# Hydrophobic packing among charged residues: a nanobody against NusB

The site on the transcription antitermination factor NusB from Erysipelothrix sp. posed a problem of mixed chemistry. A loop tryptophan and several leucines lay among acidic and basic side chains, so a binder had to cover nonpolar surface while accommodating charges of both signs. Nothing here was tested by experiment, and all structures and outcomes are model predictions.

Target sequence: MIRQNERENAMIYLYQMLVKAEAKIEDILGDDGLLSDDFSGVIDNVLENIRNYRTLLDQQLIDWTFERLGFIEQAILLLALAEQKVLDTPKSVIIDEAIILSKKFSDEDSYKLVNATLDKVIQ

Starting nanobody: QVQLVESGGGLVQAGDSLRLSCAASGRTSSLYEMGWFRQAPGKERERVASILVRDGSTDYADSVKGRFTISRDNAKRTLYLQMNTLKPEDTAVYYCAARDWELETYWGQGTQVTVSS

Backbone model:
């Protein structure tokens, strides 16, 4: 199964939720842009634990806050944390795929921030 | 390698205005966020204001909202903090800070602001 497309859809969904707060998945991805069962579970975990995940990320950002990151970076980091919990994906895979997402959807240097943050927070 | 040098501090009376400047040099193209922090005697350092390099969006501590304004010039090598309606509780050493995309934080040496009643 090609998980890269599944992660992209999940990341896009989280991004739209962070930007709009009321976005629905069918409005973002369309009828054919469905989340897989695995990544629907990951999204549910993010939504249920978002406050806890933000606290964890804030602790690693010392003096600066998670909320000052761009919404794409926020979505990538939240997805990575939840995927580890829900799917038990190995750390190296989580980081590599998060870097791919950041290079595709964010600024040229964004992957450095994503890598540095996840290296600190994921065991 | 980013060097930050603050200037503009001094002794002023309550109600006065003061403008701090921070000159940045070195690899400033790698910066993600810049900001002003302050530390009063016996207290922990606190964030006062910050600005994102990418889009210029700002954020302020509640204690300074409406009185302080952070800005950058168009050349993006100088950070400013305009401090209006100063109060004695604003007395602190003010630090310029910058964070790069690798989450390394750079600090200036600080400039003293003293607000007398």
């Amino acid at each position: 199964m090609i998980r890269q497309n599944e992660r992209e859809n999940a990341m896009i969904y989280l991004y739209q939720m962070l930007v709009k707060a009321e976005a629905k998945i069918e409005d973002i991805l369309g009828d054919d842009g469905l989340l897989s069962d695995d990544f629907s579970g990951v999204i549910d975990n993010v939504l249920e634990n978002i406050r806890n995940y933000r606290t964890l990320l804030d602790q690693q950002l010392i003096d600066w806050t998670f909320e000052r990151l761009g919404f794409i970076e926020q979505a990538i980091l939240l997805l990575a944390l939840a995927e580890q919990k829900v799917l038990d994906t190995p750390k190296s895979v989580i980081i590599d795929e998060a870097i791919i997402l950041s290079k595709k959807f964010s600024d040229e240097d964004s992957y450095k921030l994503v890598n540095a943050t996840l290296d600190k927070v994921i065991q | 390698q980013v060097q930050l040098v603050e200037s503009g501090g001094g002794l002023v009376q309550a109600g006065d205005s003061l403008r701090l400047s921070c000159a940045a040099s070195g690899r400033t193209s790698s910066l993600y966020e810049m900001g002003w922090f302050r530390q009063a005697p016996g207290k922990e350092r606190e964030r006062v204001a910050s600005i994102l390099v990418r889009d210029g969006s700002t954020d302020y501590a509640d204690s300074v909202k409406g009185r302080f304004t952070i800005s950058r010039d168009n050349a993006k090598r100088t950070l400013y903090l305009q401090m209006n309606t100063l109060k004695p509780e604003d007395t602190a050493v003010y630090y310029c800070a910058a964070r790069d995309w690798e989450l390394e934080t750079y600090w200036g040496q600080g400039t003293q602001v003293t607000v007398s009643s």

Residues were numbered sequentially along each chain, without an antibody numbering scheme. Each mutant was made from the running best, initially the starting nanobody, and compared with it.

## 1. Position 51 in CDR2

Mutating I to V at position 51 left predicted binding essentially unchanged. Both side chains only grazed target R68, so the lost methylene group probably mattered little to the interface. I51 was retained.

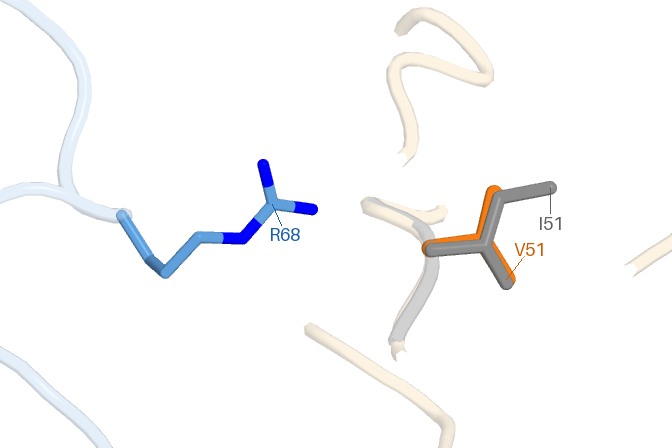
I to V at position 51 beside target R68, with the old side chain gray, the new one orange and target residues blue. Here and below, any dashes link polar atoms that lie close in one sampled model; some don't hold up in repeat predictions, and the text doesn't count them.

## 2. Position 105 in CDR3

The mutation T to P at position 105 was computed to be neutral. The threonine had packed against target W64 and hydrogen-bonded to it, whereas proline kept no stable contact. The threonine's contacts therefore seemed dispensable, although it stayed in the running best.

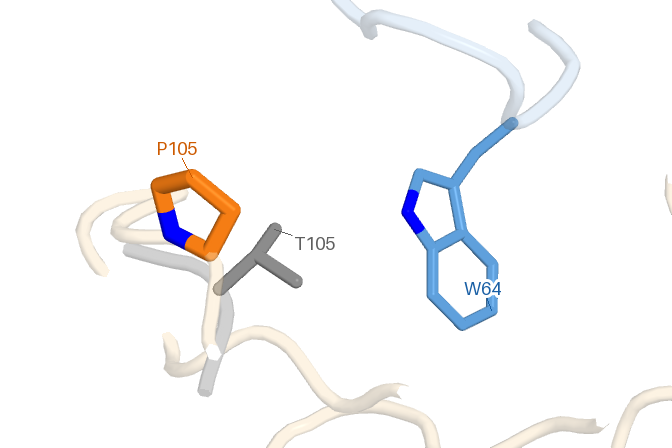
T to P at position 105, with target W64.

## 3. Position 54 in CDR2

Replacing R with S at position 54 was predicted to impair binding. The arginine had formed salt bridges with target E73 and D107, and without it the nanobody could not be placed reliably. A short, neutral serine presumably could neither reach nor offset these carboxylates, and R54 was kept.

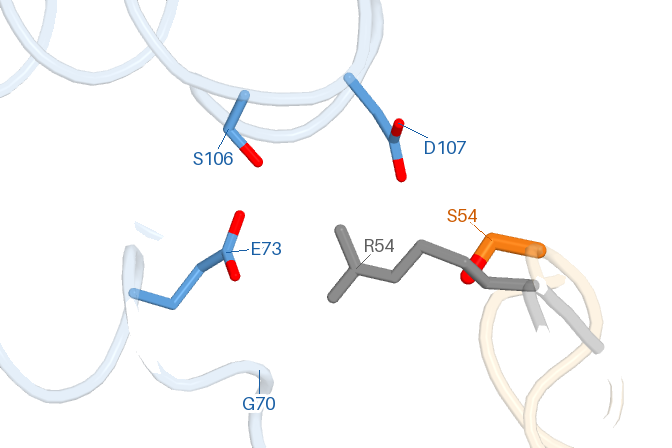
R to S at position 54, with target G70, E73, S106 and D107.

## 4. Positions 59, 101, 103 and 105

This mutant combined D to S at position 59, W to F at position 101, L to I at position 103 and T to Y at position 105, and its predicted binding was reduced. In CDR2, D59 had rested on target R68. In CDR3, W101 had covered target D107, D109, S110, K112 and L113; L103 had met L61, L113, A116 and T117; and T105 had engaged W64. The mutant's binding mode was uncertain, and no single mutation could be blamed. None was kept.

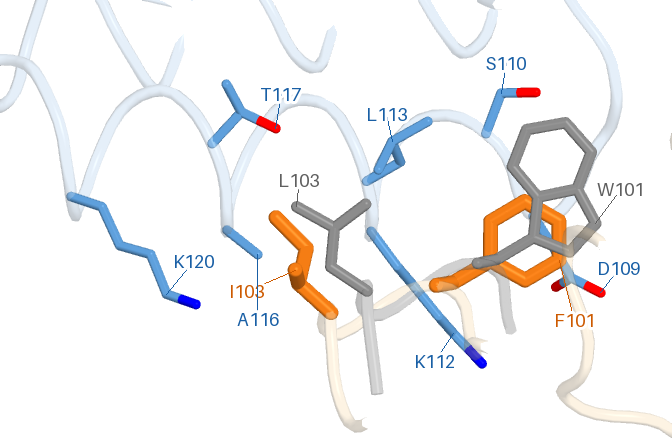
W to F at position 101 and L to I at position 103, with target residues including K112, L113, A116 and T117.

## 5. Position 32 in CDR1

Changing Y to S at position 32 was computed to be unfavorable. The tyrosine had packed on target L69 and L113 while hydrogen-bonding to the backbone of R68 and G70. The mutant had no trustworthy placement and was discarded. Serine retained a hydroxyl but probably lacked the reach and nonpolar surface that the ring supplied.

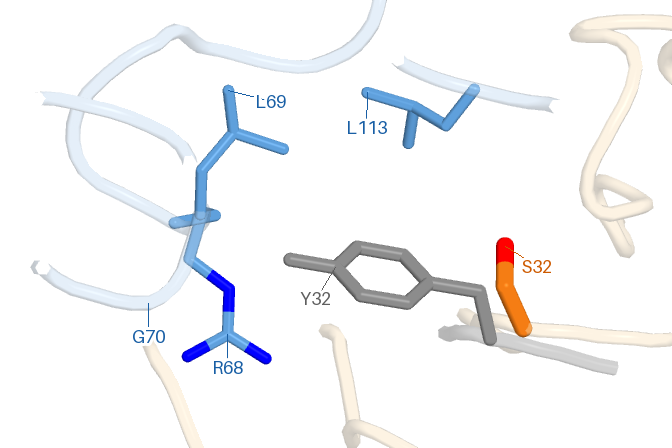
Y to S at position 32, with target R68, L69, G70 and L113.

## 6. Position 33 in CDR1

With E changed to F at position 33, predicted binding was reduced. The glutamate had lain against target W64 and formed a salt bridge with R68, while the mutant yielded no dependable complex. Phenylalanine both removed a charge and added a large, rigid ring that may have fitted poorly, and this mutant could not separate those effects. E33 remained.

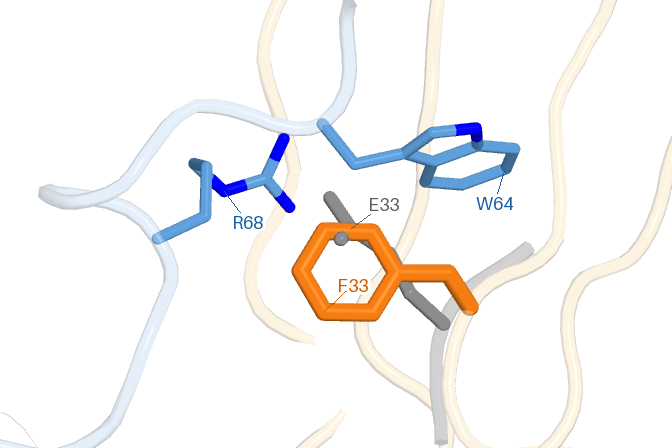
E to F at position 33, with target W64 and R68.

## 7. Positions 52, 54, 58 and 99

Together, L to Y at position 52, R to N at position 54, T to Q at position 58 and R to F at position 99 were predicted to impair binding. In CDR2, L52 had packed on target R68 and T58 had brushed it, while R99 in CDR3 had rested on target W64. No reliable arrangement emerged, and the set was dropped. Losing the salt bridges of binder R54 was a plausible cause, given mutant 3, but the other mutations may have contributed.

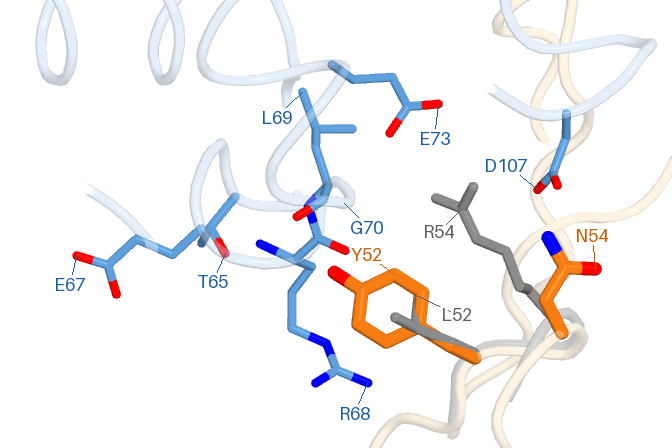
R to N at position 54 and L to Y at position 52, laid onto the earlier design's pose, with target residues including R68, E73 and D107.

## 8. Positions 29, 59, 99 and 101

The combination of S to T at position 29, D to K at position 59, R to L at position 99 and W to Y at position 101 was computed to be favorable, and became the running best. In CDR1, T29 grazed target D109, where serine had made no lasting contact. K59 lay against target E67 and hydrogen-bonded to its backbone, replacing the aspartate's contact with R68. L99 preserved the packing on target W64 without a charge. Y101 kept most of the tryptophan's packing and its backbone hydrogen bond with target L113, and added a hydrogen bond to D107.

Elsewhere, binder R54 gained hydrogen bonds to target S106 and S110. Binder R47 settled against target R68, which lost its contacts with binder Y32, E33 and L52. The gain could not be assigned to any one mutation.

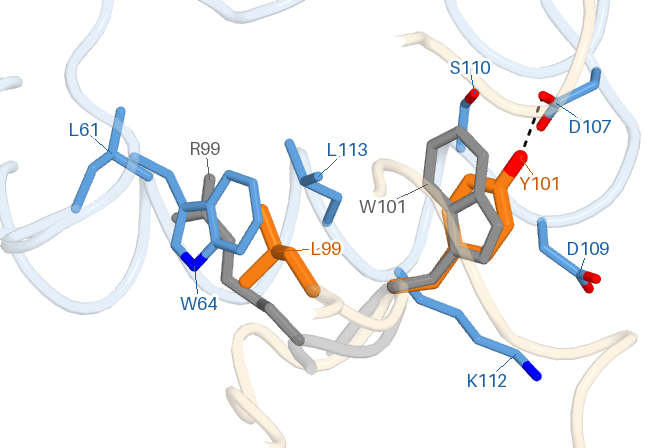
W to Y at position 101 and R to L at position 99, with target residues including W64, D107 and L113.

## 9. Position 98 in CDR3

Predicted binding was about the same after mutating A to Y at position 98. Either residue made only marginal contact with target W64. Binder S30 gained a hydrogen bond to target D109 and binder E33 recovered its salt bridge, while binder K59 lost its hydrogen bond to target E67. These shifts brought no net benefit, and A98 stayed.

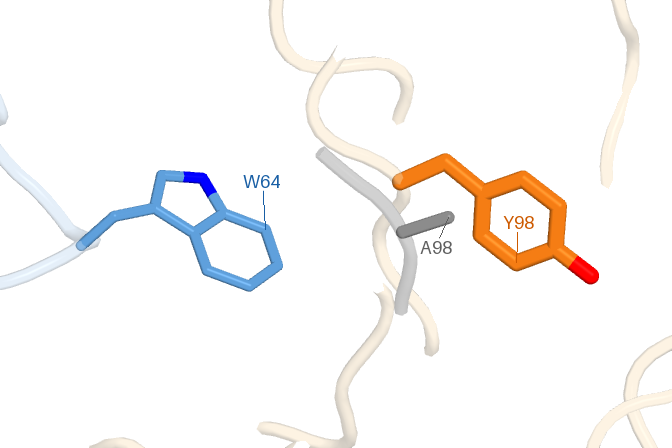
A to Y at position 98, with target W64.

## 10. Position 59 in CDR2

Substituting K with W at position 59 was predicted to improve binding. The lysine's contacts with target E67 gave way to tryptophan packing on R68. That arginine also regained contacts with binder E33, L52 and S57, while losing its packing with binder R47. A broad indole can lie along an arginine side chain, and probably suited this spot better than another positive charge. W59 was carried forward.

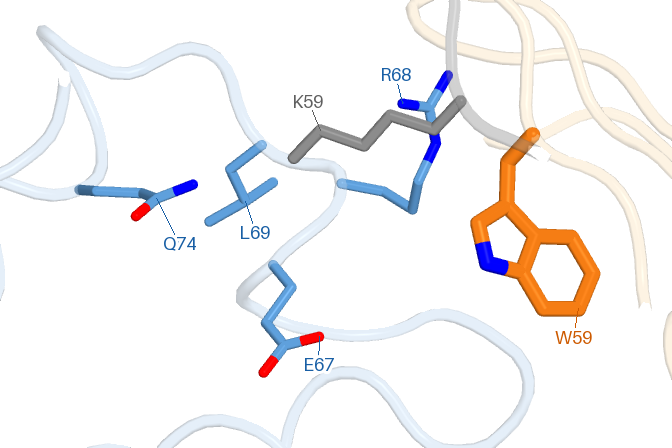
K to W at position 59, with target E67, R68, L69 and Q74.

## 11. Position 101 in CDR3

When Y was changed to N at position 101, predicted binding was reduced. Asparagine kept the backbone hydrogen bond with target L113 and packed on D109 and K112, but lost the tyrosine's hydrogen bond to D107 and its packing on D107 and S110. The smaller side chain apparently could not span this patch, so Y101 was retained.

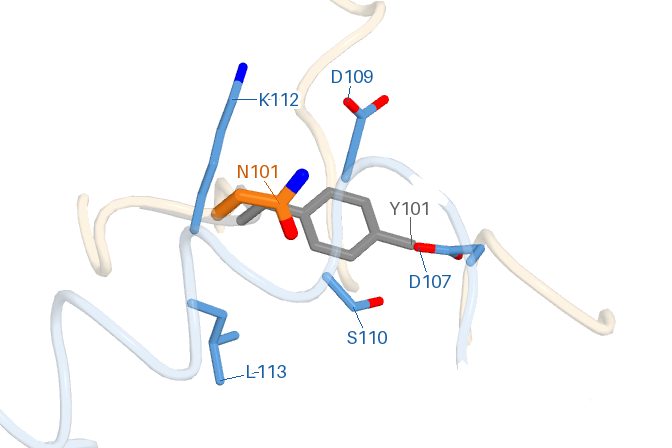
Y to N at position 101, with target D107, D109, S110, K112 and L113.

## 12. Position 33 in CDR1

Mutating E to L at position 33 was computed to be strongly favorable, and this mutant became the running best. Leucine gave up the salt bridge with target R68 and packed on both W64 and R68. Binder Y32 gained packing on target E73, and binder R47 exchanged a hydrogen bond to target T65 for bonds to the backbone of I62 and D63. Binder L52 and S57 lost their contacts with target R68.

The glutamate may have paid more to shed water beside the tryptophan than its salt bridge returned. Since phenylalanine had been unfavorable here, albeit in the starting background, the position appeared to need a moderately sized aliphatic group and not simply any hydrophobic one.

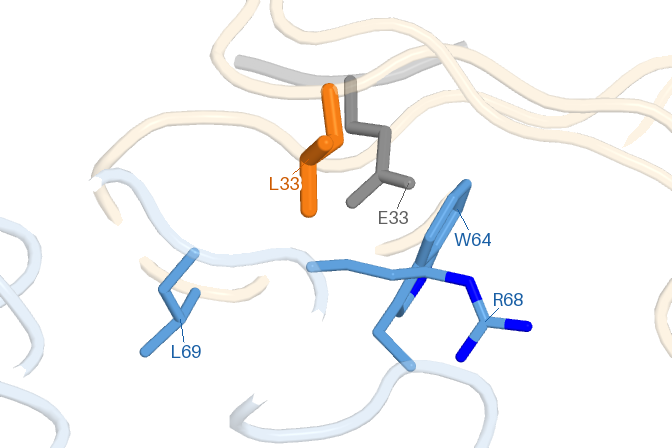
E to L at position 33, with target W64, R68 and L69.

## 13. Position 32 in CDR1

The mutation Y to I at position 32 was predicted to impair binding severely. Isoleucine kept only the packing on target L113, losing the tyrosine's packing on L69 and E73 and its hydrogen bonds to E73 and the G70 backbone. Binder R54 also lost its bond to target S110, and binder W59 the contacts it now made with target E67. Taken with mutant 5, this suggested that neither a hydroxyl nor hydrophobicity alone sufficed. Y32 was kept.

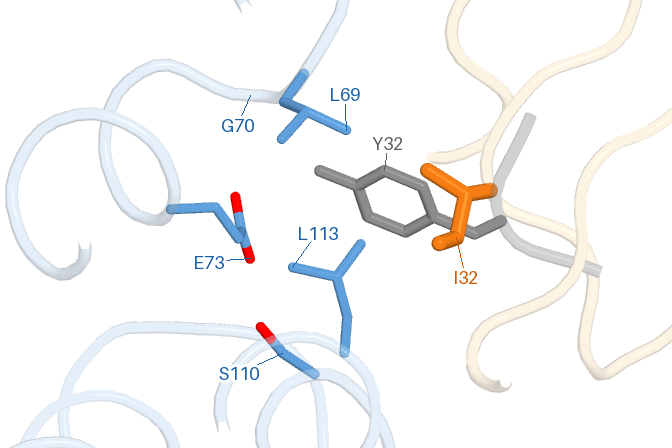
Y to I at position 32, with target L69, G70, E73, S110 and L113.

## 14. Position 103 in CDR3

Exchanging L for F at position 103 was computed to be unfavorable. Leucine had nestled against target L113, A116, T117 and K120, whereas phenylalanine packed only on L61. The ring probably did not fit the same helical surface, and a new salt bridge between binder E102 and target K112 did not compensate. L103 remained.

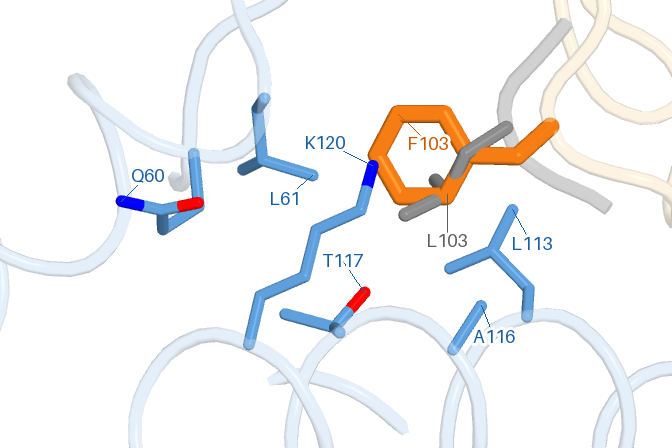
L to F at position 103, with target residues including L61, L113, A116 and T117.

## 15. Position 98 in CDR3

Revisited in the newer background, A to Y at position 98 again left predicted binding unchanged. Contact with target W64 stayed marginal, and the hydrogen bond from binder S30 to target D109 reappeared without evident benefit. The mutation was not adopted.

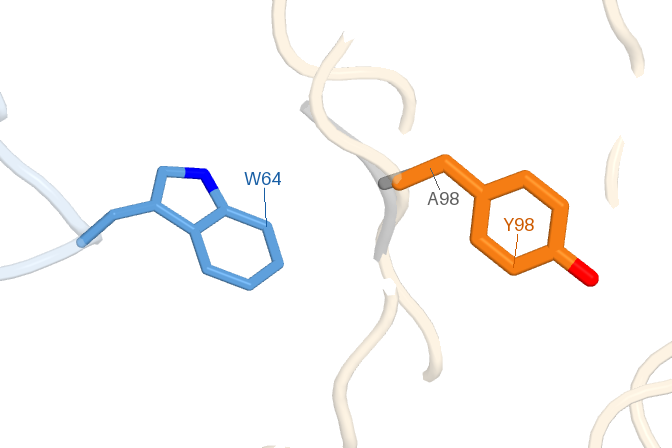
A to Y at position 98 in the newer background, with target W64.

## 16. Position 98 in CDR3

Changing A to V at position 98 was computed to be neutral. Valine, like alanine and tyrosine, only skimmed target W64, suggesting that this side chain contributed little to recognition. A98 was retained.

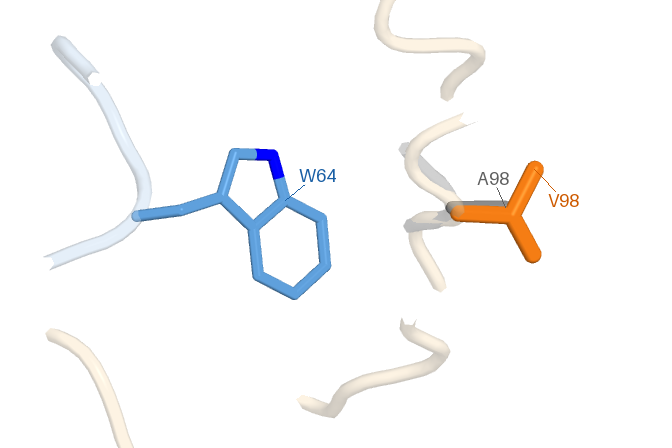
A to V at position 98, with target W64.

## The best design and what the site favored

Mutant 12 was the best overall, with a confidently modelled interface and predicted binding far better than at the start. It carried the mutations that introduced T29, L33, W59, L99 and Y101.

Final nanobody: QVQLVESGGGLVQAGDSLRLSCAASGRTTSLYLMGWFRQAPGKERERVASILVRDGSTWYADSVKGRFTISRDNAKRTLYLQMNTLKPEDTAVYYCAALDYELETYWGQGTQVTVSS

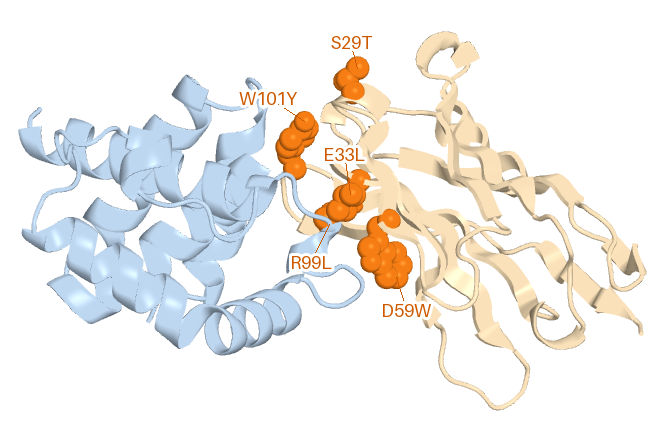
The whole final complex, with the target pale blue, the binder pale orange and the side chains that differ from the start shown as orange spheres.

The predictions favored nonpolar packing around target W64 and R68, through leucine at binder position 33 and tryptophan at 59. Binder F37, A97 and L99 also covered the target tryptophan, although their contributions were not isolated. The acidic patch at target E73 and D107 appeared to need the long, positive side chain of binder R54. Tyrosine was favored at 32, where it joined leucine packing to hydrogen bonding, and at 101, where it reached target D107. Leucine at 103 suited the helix around target L113 and A116.

The predictions argued against smaller side chains at binder positions 32, 54 and 101, against phenylalanine at 33 or 103, and against keeping a charge at 33 merely for its salt bridge. The single substitutions tried at 51, 98 and 105 offered no predicted gain.